Researcher: The target is a toxin from Actinomycetota, possibly a single domain of it: MGVVNDEPIILESAHRHGASEADMLHALRFATHHVSQSDDLVMFIGPDATGAPVEVGVVAWWGGELAVVHALRPARTKYLR

The starting design is a 77-residue minibinder: SIEEAFEAARRALEEGDEDFELIESKVRAVVEEGYSPEIERLLREFLERAERHYEEGDADIAIFILEHALRRAMDLQ

Co-folded model of the target and the binder:
């Protein structure tokens, strides 16, 4: 799954580190790449509306839905090329 | 119980509570309850993985790893 097209649930854990819901959704829509972190967690990297890189951690939540569990603005350098 | 620890981890993520040490202690208590060798090995492996993420500053990811492990443990019961 290279691009998240369905709107995921945004968990409150994703709001703790300065990324707004709009930042997360823009980054997911226009993601440039992704990195698998664990079995059911994928880190998507993409820009917010200003072009700043955002990292967004997406998981398969219980019940089969996609959820954002983690977001950080700006994305950490280990995810940038 | 496995179920109680799972619900605590799930609620922490839904509410944005980053108290990883509380969730970690609940998982360790499950290990000490002695469910099965397979469950014990699974939970101990995931505890180590979660601790690494926590040390890197990712309490949210660390708690998710434990929530995921507890879900798998429930499937093994």
């Amino acid at each position: 799954m290279g691009v998240v097209n369905d709107e995921p649930i945004i968990l409150e854990s994703a709001h703790r580190h300065g990324a707004s819901e709009a930042d997360m959704l823009h980054a997911l829509r226009f993601a440039t790449h992704h990195v698998s972190q664990s079995d059911d967690l994928v880190m998507f990297i993409g820009p917010d509306a200003t072009g700043a890189p955002v990292e967004v951690g997406v998981v398969a939540w219980w019940g089969g839905e996609l959820a954002v569990v983690h977001a950080l603005r700006p994305a950490r350098t280990k995810y940038l090329r | 119980s496995i179920e109680e620890a799972f619900e605590a981890a799930r609620r922490a993520l839904e509410e944005g509570d980053e108290d990883f040490e509380l969730i970690e202690s609940k998982v360790r208590a499950v290990v000490e309850e002695g469910y099965s060798p397979e469950i014990e090995r699974l939970l101990r492996e995931f505890l180590e993985r979660a601790e690494r993420h926590y040390e890197e500053g990712d309490a949210d990811i660390a708690i998710f790893i434990l929530e995921h492990a507890l879900r798998r443990a429930m499937d093994l019961q």

How does it sit?

Modeller: Mainly on helices 1 and 4. The binder's Arg10, Leu13, Glu67 and Arg71 gather around the target's Trp61 and Trp62, while its Ile61 and Phe64 cover target Leu41. Binder Asp60 hydrogen-bonds to target His70, and salt bridges reach target Asp39, Arg76 and Lys78. All structures and binding effects here come from computation, not measurement.

Researcher: Does changing the binder's Glu14 to Ala do anything to binding?

Modeller: Yes, it is predicted to weaken it greatly. Glu14, in helix 1, only grazes target Leu11, Glu12, Trp61 and Trp62, yet with alanine the binder has no reliable placement. Such light contacts don't explain so large a loss.

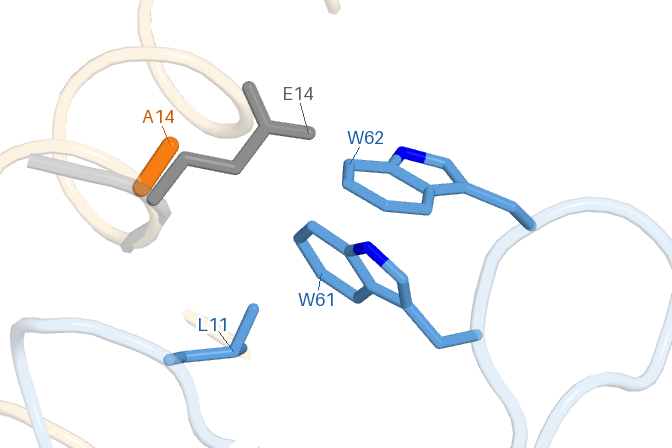
Glu14 to Ala, with the old side chain gray, the new one orange, and target Leu11, Trp61 and Trp62 blue. The close-ups each come from a single predicted structure, whose polar contacts are dashed; the discussion ignores those that don't recur across predictions.

Researcher: Suppose Glu67 to Ala is introduced. What happens?

Modeller: Predicted binding improves, making this the running best. In helix 4, the glutamate lies against target Trp61; the alanine meets target Trp62, as binder Phe64 now does too. A small nonpolar group probably suits this aromatic patch better than a charge.

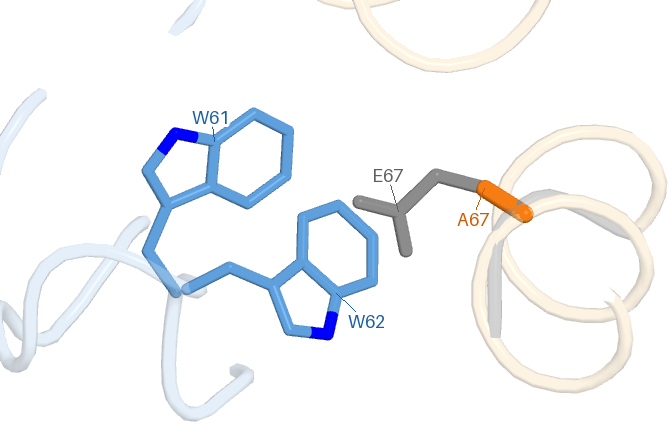
Glu67 to Ala beside target Trp61 and Trp62.

Researcher: Tell me if combining Arg10 to Phe, Leu13 to Lys and Asp60 to Gly compromises binding.

Modeller: Yes, severely, in the prediction. Arg10 normally rests on both target tryptophans, Leu13 on target Trp61 and Val69, and Asp60 on target His70. With all three replaced, no convincing complex forms, though the blame can't be assigned to any one change.

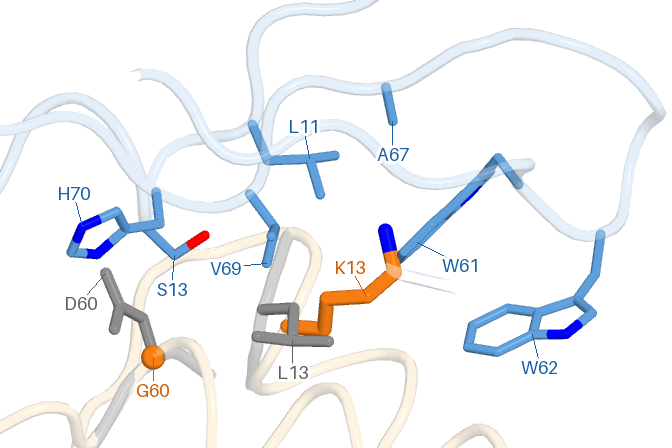
Leu13 to Lys and Asp60 to Gly, overlaid on the earlier pose, near target Trp61, Val69 and His70.

Researcher: Does Asp60 to Ile alone have any effect?

Modeller: Yes, modelled binding is far weaker. This helix 4 aspartate both touches and hydrogen-bonds to target His70. Isoleucine's side chain cannot make that bond, which may be why the binder's position becomes uncertain.

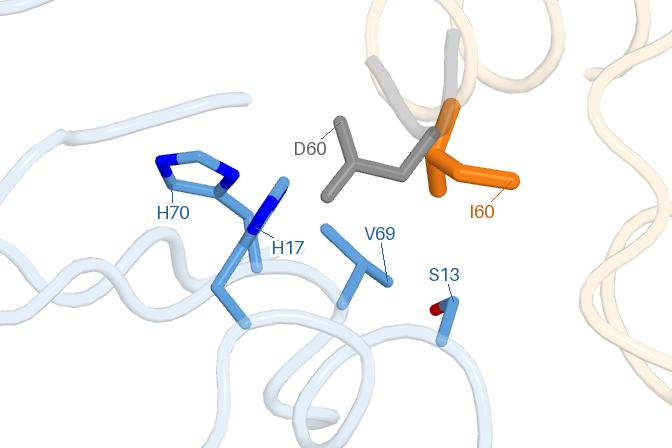
Asp60 to Ile among target Ser13, His17, Val69 and His70.

Researcher: What would happen with Gly16 to Gln?

Modeller: Binding would be expected to fall sharply. Gly16 sits in the loop after helix 1, skimming target Glu12, Ser13 and Arg16, and the glutamine design finds no dependable fit. The loop may need glycine's small size or the backbone angles it allows.

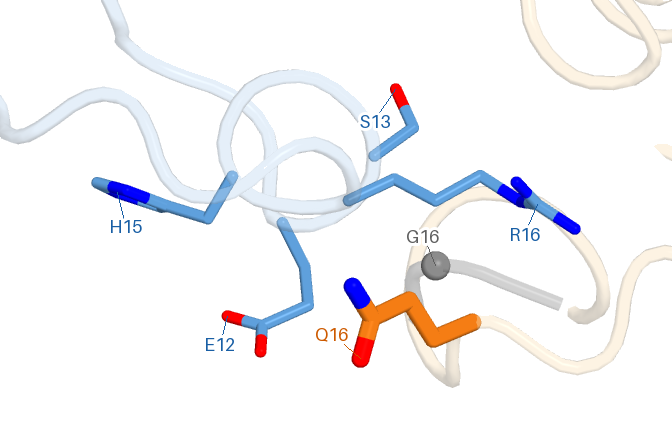
Gly16 to Gln near target Glu12, Ser13, His15 and Arg16.

Researcher: Tell me if Arg10 to Lys compromises binding.

Modeller: It doesn't; predicted binding strengthens, and the change joins Ala67 in the running best. Both side chains reach from helix 1 to target Trp61 and Trp62. Lysine keeps the positive charge and long chain that suit aromatic rings, but the unchanged contacts don't explain its advantage.

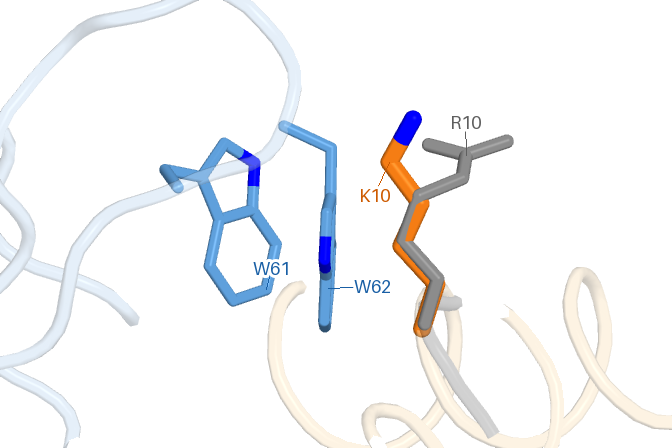
Arg10 to Lys beside target Trp61 and Trp62.

Researcher: Do Glu15 to His, Ile61 to Val and Arg71 to Tyr together affect binding?

Modeller: Yes, computed binding is much weaker. The partners stay the same: position 15 brushes target Glu12, 61 meets target Leu41 and His70, and 71 meets target Trp62. Valine may fill its space less well, or tyrosine fit awkwardly, but neither is tested alone.

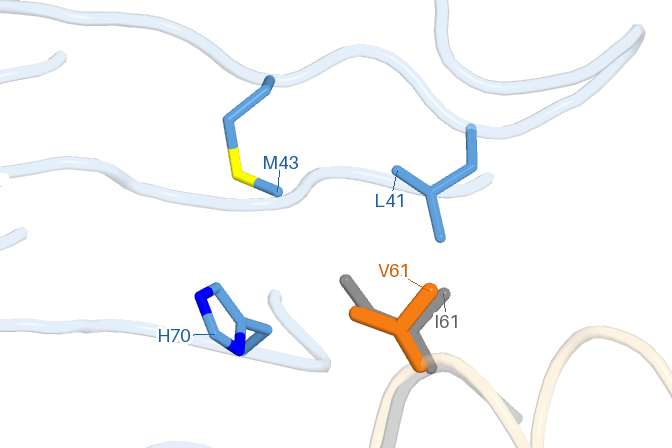
Ile61 to Val with target Leu41, Met43 and His70.

Researcher: Suppose the change is Leu13 to Phe.

Modeller: Binding would probably weaken greatly, as no trustworthy arrangement is predicted. Leu13, in helix 1, nestles against target Trp61 and Val69 while its backbone hydrogen-bonds to that of target Ser13. A rigid ring is plausibly the wrong shape for that space.

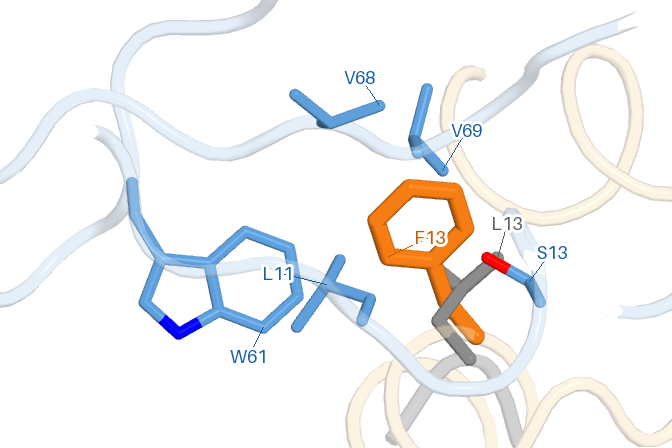
Leu13 to Phe, overlaid on the earlier pose, near target Ser13, Trp61 and Val69.

Researcher: Does Phe6 to Leu compromise binding?

Modeller: Yes, the predicted loss is large. Leucine still reaches target Trp62 from helix 1, but binder Phe64 and Ala67 both lose contact with it. The larger ring seems to support the whole cluster around that tryptophan.

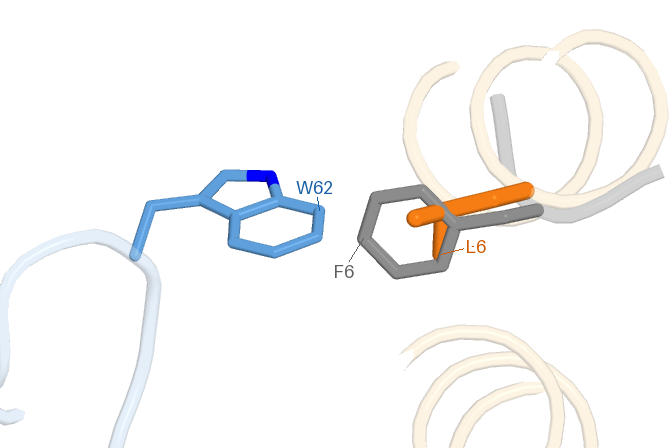
Phe6 to Leu beside target Trp62.

Researcher: Does Glu18 to Leu do anything at all?

Modeller: Yes, it strengthens modelled binding and enters the running best. This loop glutamate leans on target Arg16 and hydrogen-bonds to target His17. Leucine lies against target Ser13 and Arg16, giving up that bond, while binder Gly16 loses its backbone bond to target Arg16. The added packing apparently outweighs both, perhaps because water competes for such bonds.

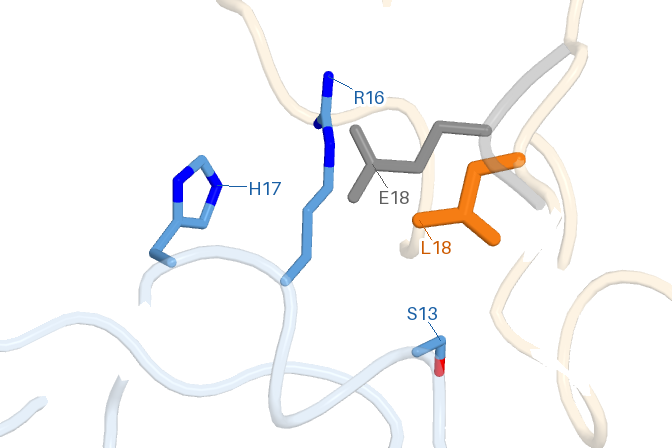
Glu18 to Leu with target Ser13, Arg16 and His17.

Researcher: What would Leu13 to Thr do?

Modeller: It would be expected to weaken binding greatly. Threonine keeps the backbone bond to target Ser13 and contact with target Trp61, but trades target Val69 for Leu11. Binder Glu14 gains a backbone bond to target Glu12, and binder Asp60 touches target Ser13, without compensating. Since phenylalanine also fares badly, the site appears to want leucine's shape as well as its nonpolar character.

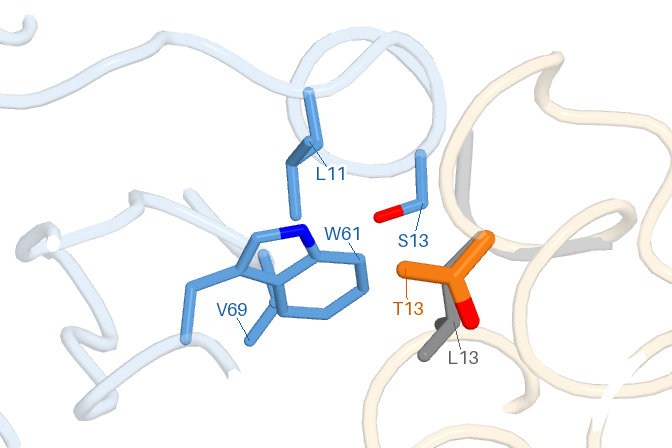
Leu13 to Thr among target Leu11, Ser13, Trp61 and Val69.

Researcher: Tell me if Glu14 to Tyr, Glu15 to His and His53 to Ala together compromise binding.

Modeller: Yes, predicted binding is weaker. Position 14 exchanges packing against target Trp61 for a backbone bond to target Glu12, which position 15 still grazes. In helix 3, position 53 loses a faint contact with target Gln37. The lost packing may matter, but the effects can't be separated.

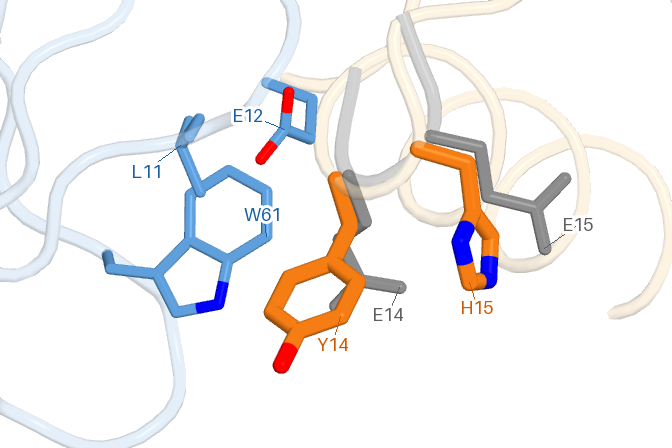
Glu14 to Tyr and Glu15 to His near target Leu11, Glu12 and Trp61.

Researcher: Does Glu56 to Asp make any difference?

Modeller: Not really; it is computed to be about neutral, so the running best stands. The helix 3 glutamate forms a salt bridge with target Lys78, whereas the shorter aspartate hardly reaches target Arg76 or Lys78. That bridge seems to contribute little.

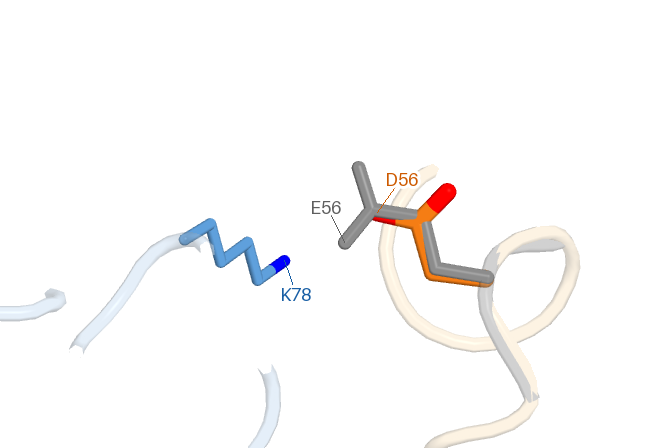
Glu56 to Asp beside target Lys78.

Researcher: Suppose it is Glu56 to Gln instead.

Modeller: Little change in binding is predicted, and Glu56 stays. Glutamine replaces the salt bridge with a hydrogen bond to the same target lysine, suggesting that the negative charge is dispensable here.

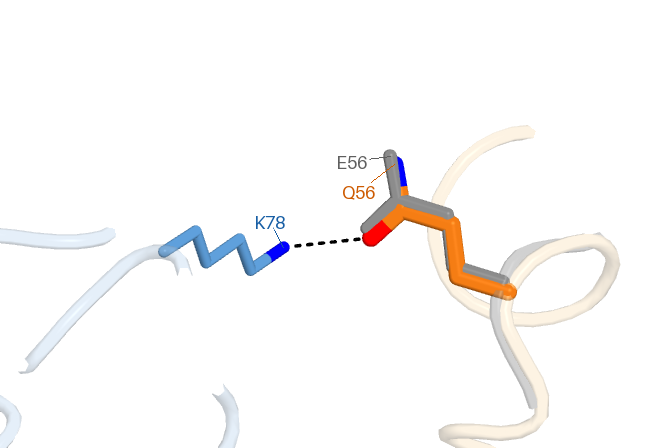
Glu56 to Gln beside target Lys78.

Researcher: Is binding compromised by combining Arg52 to Glu, Phe64 to Ile and His68 to Lys?

Modeller: No, modelled binding is about the same, and the changes aren't kept. Phe64 touches target Asp40, Leu41, Val59 and Trp62, of which isoleucine retains only Val59. Lys68 turns histidine's hydrogen bond with target Asp40 into a salt bridge, touches target Trp62 and bonds to the backbone of target Ala60. Gains and losses along helix 4 may cancel, while position 52 has no lasting contact either way.

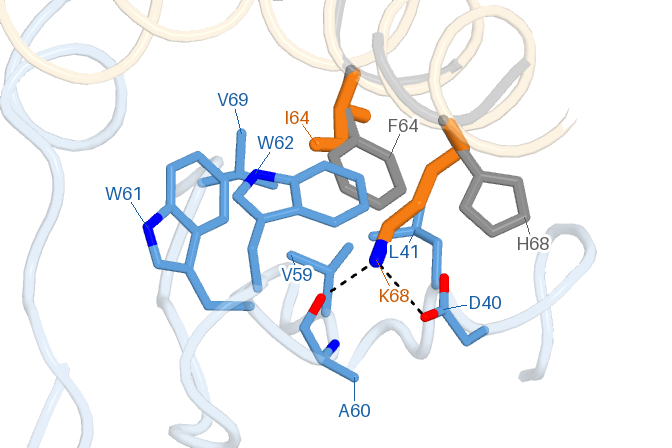
Phe64 to Ile and His68 to Lys with target Asp40, Leu41, Val59, Ala60 and Trp62.

Researcher: Does Glu15 to Asp affect binding?

Modeller: Not really; the prediction is neutral, and Glu15 remains. At the end of helix 1, either acid only skims target Glu12, so shortening it presumably gives up little.

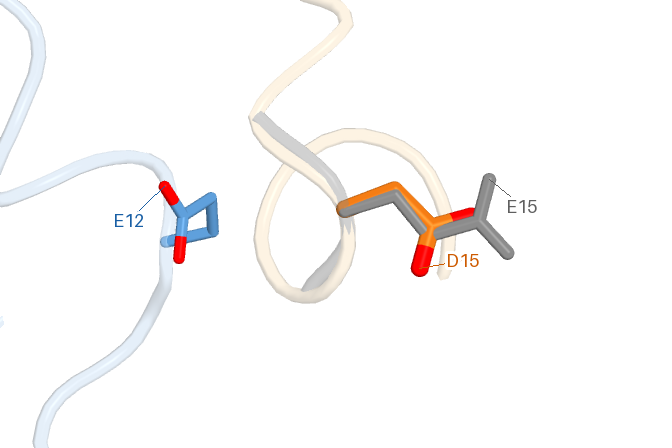
Glu15 to Asp near target Glu12.

Researcher: Suppose Glu15 to Trp, Leu18 to Val and Arg71 to Pro come in together.

Modeller: Binding would be expected to weaken. Position 15 still grazes target Glu12, valine keeps leucine's partners, and binder Leu13 adds a backbone bond to target Glu12. Proline, however, nearly loses arginine's contact with target Trp62 and could distort helix 4, making it a plausible but unproven cause.

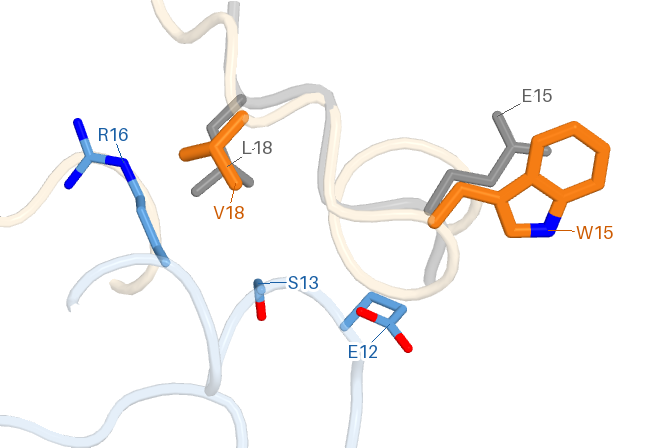
Leu18 to Val and Glu15 to Trp near target Glu12, Ser13 and Arg16.

Researcher: Tell me if Phe20 to Tyr, Phe46 to Lys and Arg49 to Glu together compromise binding.

Modeller: They don't; predicted binding strengthens, and all three join the running best. In helix 3, Phe46 has no stable target partner, but lysine forms a salt bridge with target Asp39. Arg49 only brushes that aspartate, whereas glutamate hydrogen-bonds to target Ser38. Position 20, in helix 2, makes no lasting contact before or after.

Elsewhere, binder Ile65 now meets target Ser38, and the backbones of binder Glu14 and Gly16 bond to target Glu12 and Arg16, respectively. The wider polar interface may explain the gain, though no single change can take the credit.

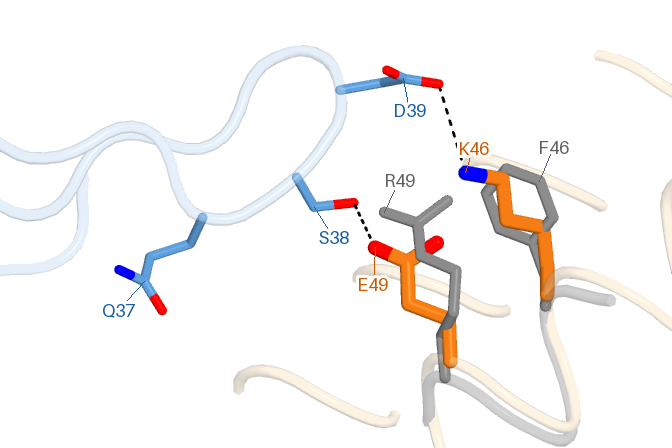
Arg49 to Glu and Phe46 to Lys with target Gln37, Ser38 and Asp39.

Researcher: Which design is best overall?

Modeller: That one, carrying Arg10 to Lys, Glu18 to Leu, Phe20 to Tyr, Phe46 to Lys, Arg49 to Glu and Glu67 to Ala. It is predicted to bind far better than the start, with a confidently modelled interface.

Its sequence is: SIEEAFEAAKRALEEGDLDYELIESKVRAVVEEGYSPEIERLLREKLEEAERHYEEGDADIAIFILAHALRRAMDLQ

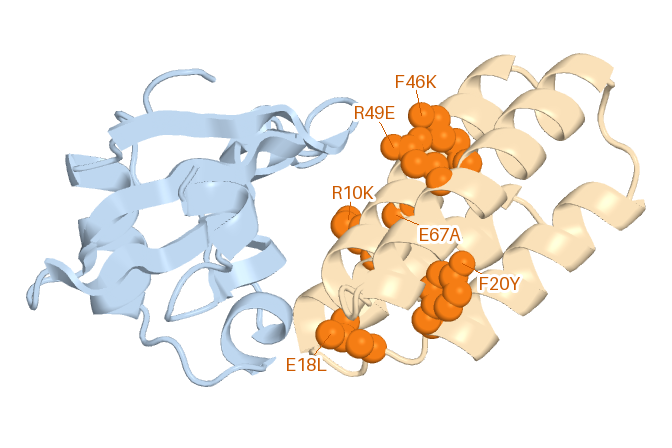
The final complex, with the target pale blue, the binder pale orange and side chains that differ from the start as orange spheres.

Researcher: What does this target want from a binder?

Modeller: The predictions favor close packing around the target's Trp61 and Trp62. On the binder, that means an aromatic ring at 6, lysine at 10, leucine at 13 and a small alanine at 67, with Glu14 and Arg71 retained. Nonpolar Ile61 and Phe64 extend the binder's cover over target Leu41. The binder's loop does best with glycine at 16 and leucine at 18, and its Asp60 supplies the hydrogen bond to target His70. Binder Lys46 and Glu49, favored as a set with Tyr20, engage target Asp39 and Ser38.

Binder positions 15 and 56 tolerate similar side chains, and 64 and 68 appear able to change together. The predictions argue against shrinking Phe6 or Glu14, making Leu13 aromatic or polar, enlarging Gly16 or making Asp60 nonpolar, and, less certainly, against proline in helix 4.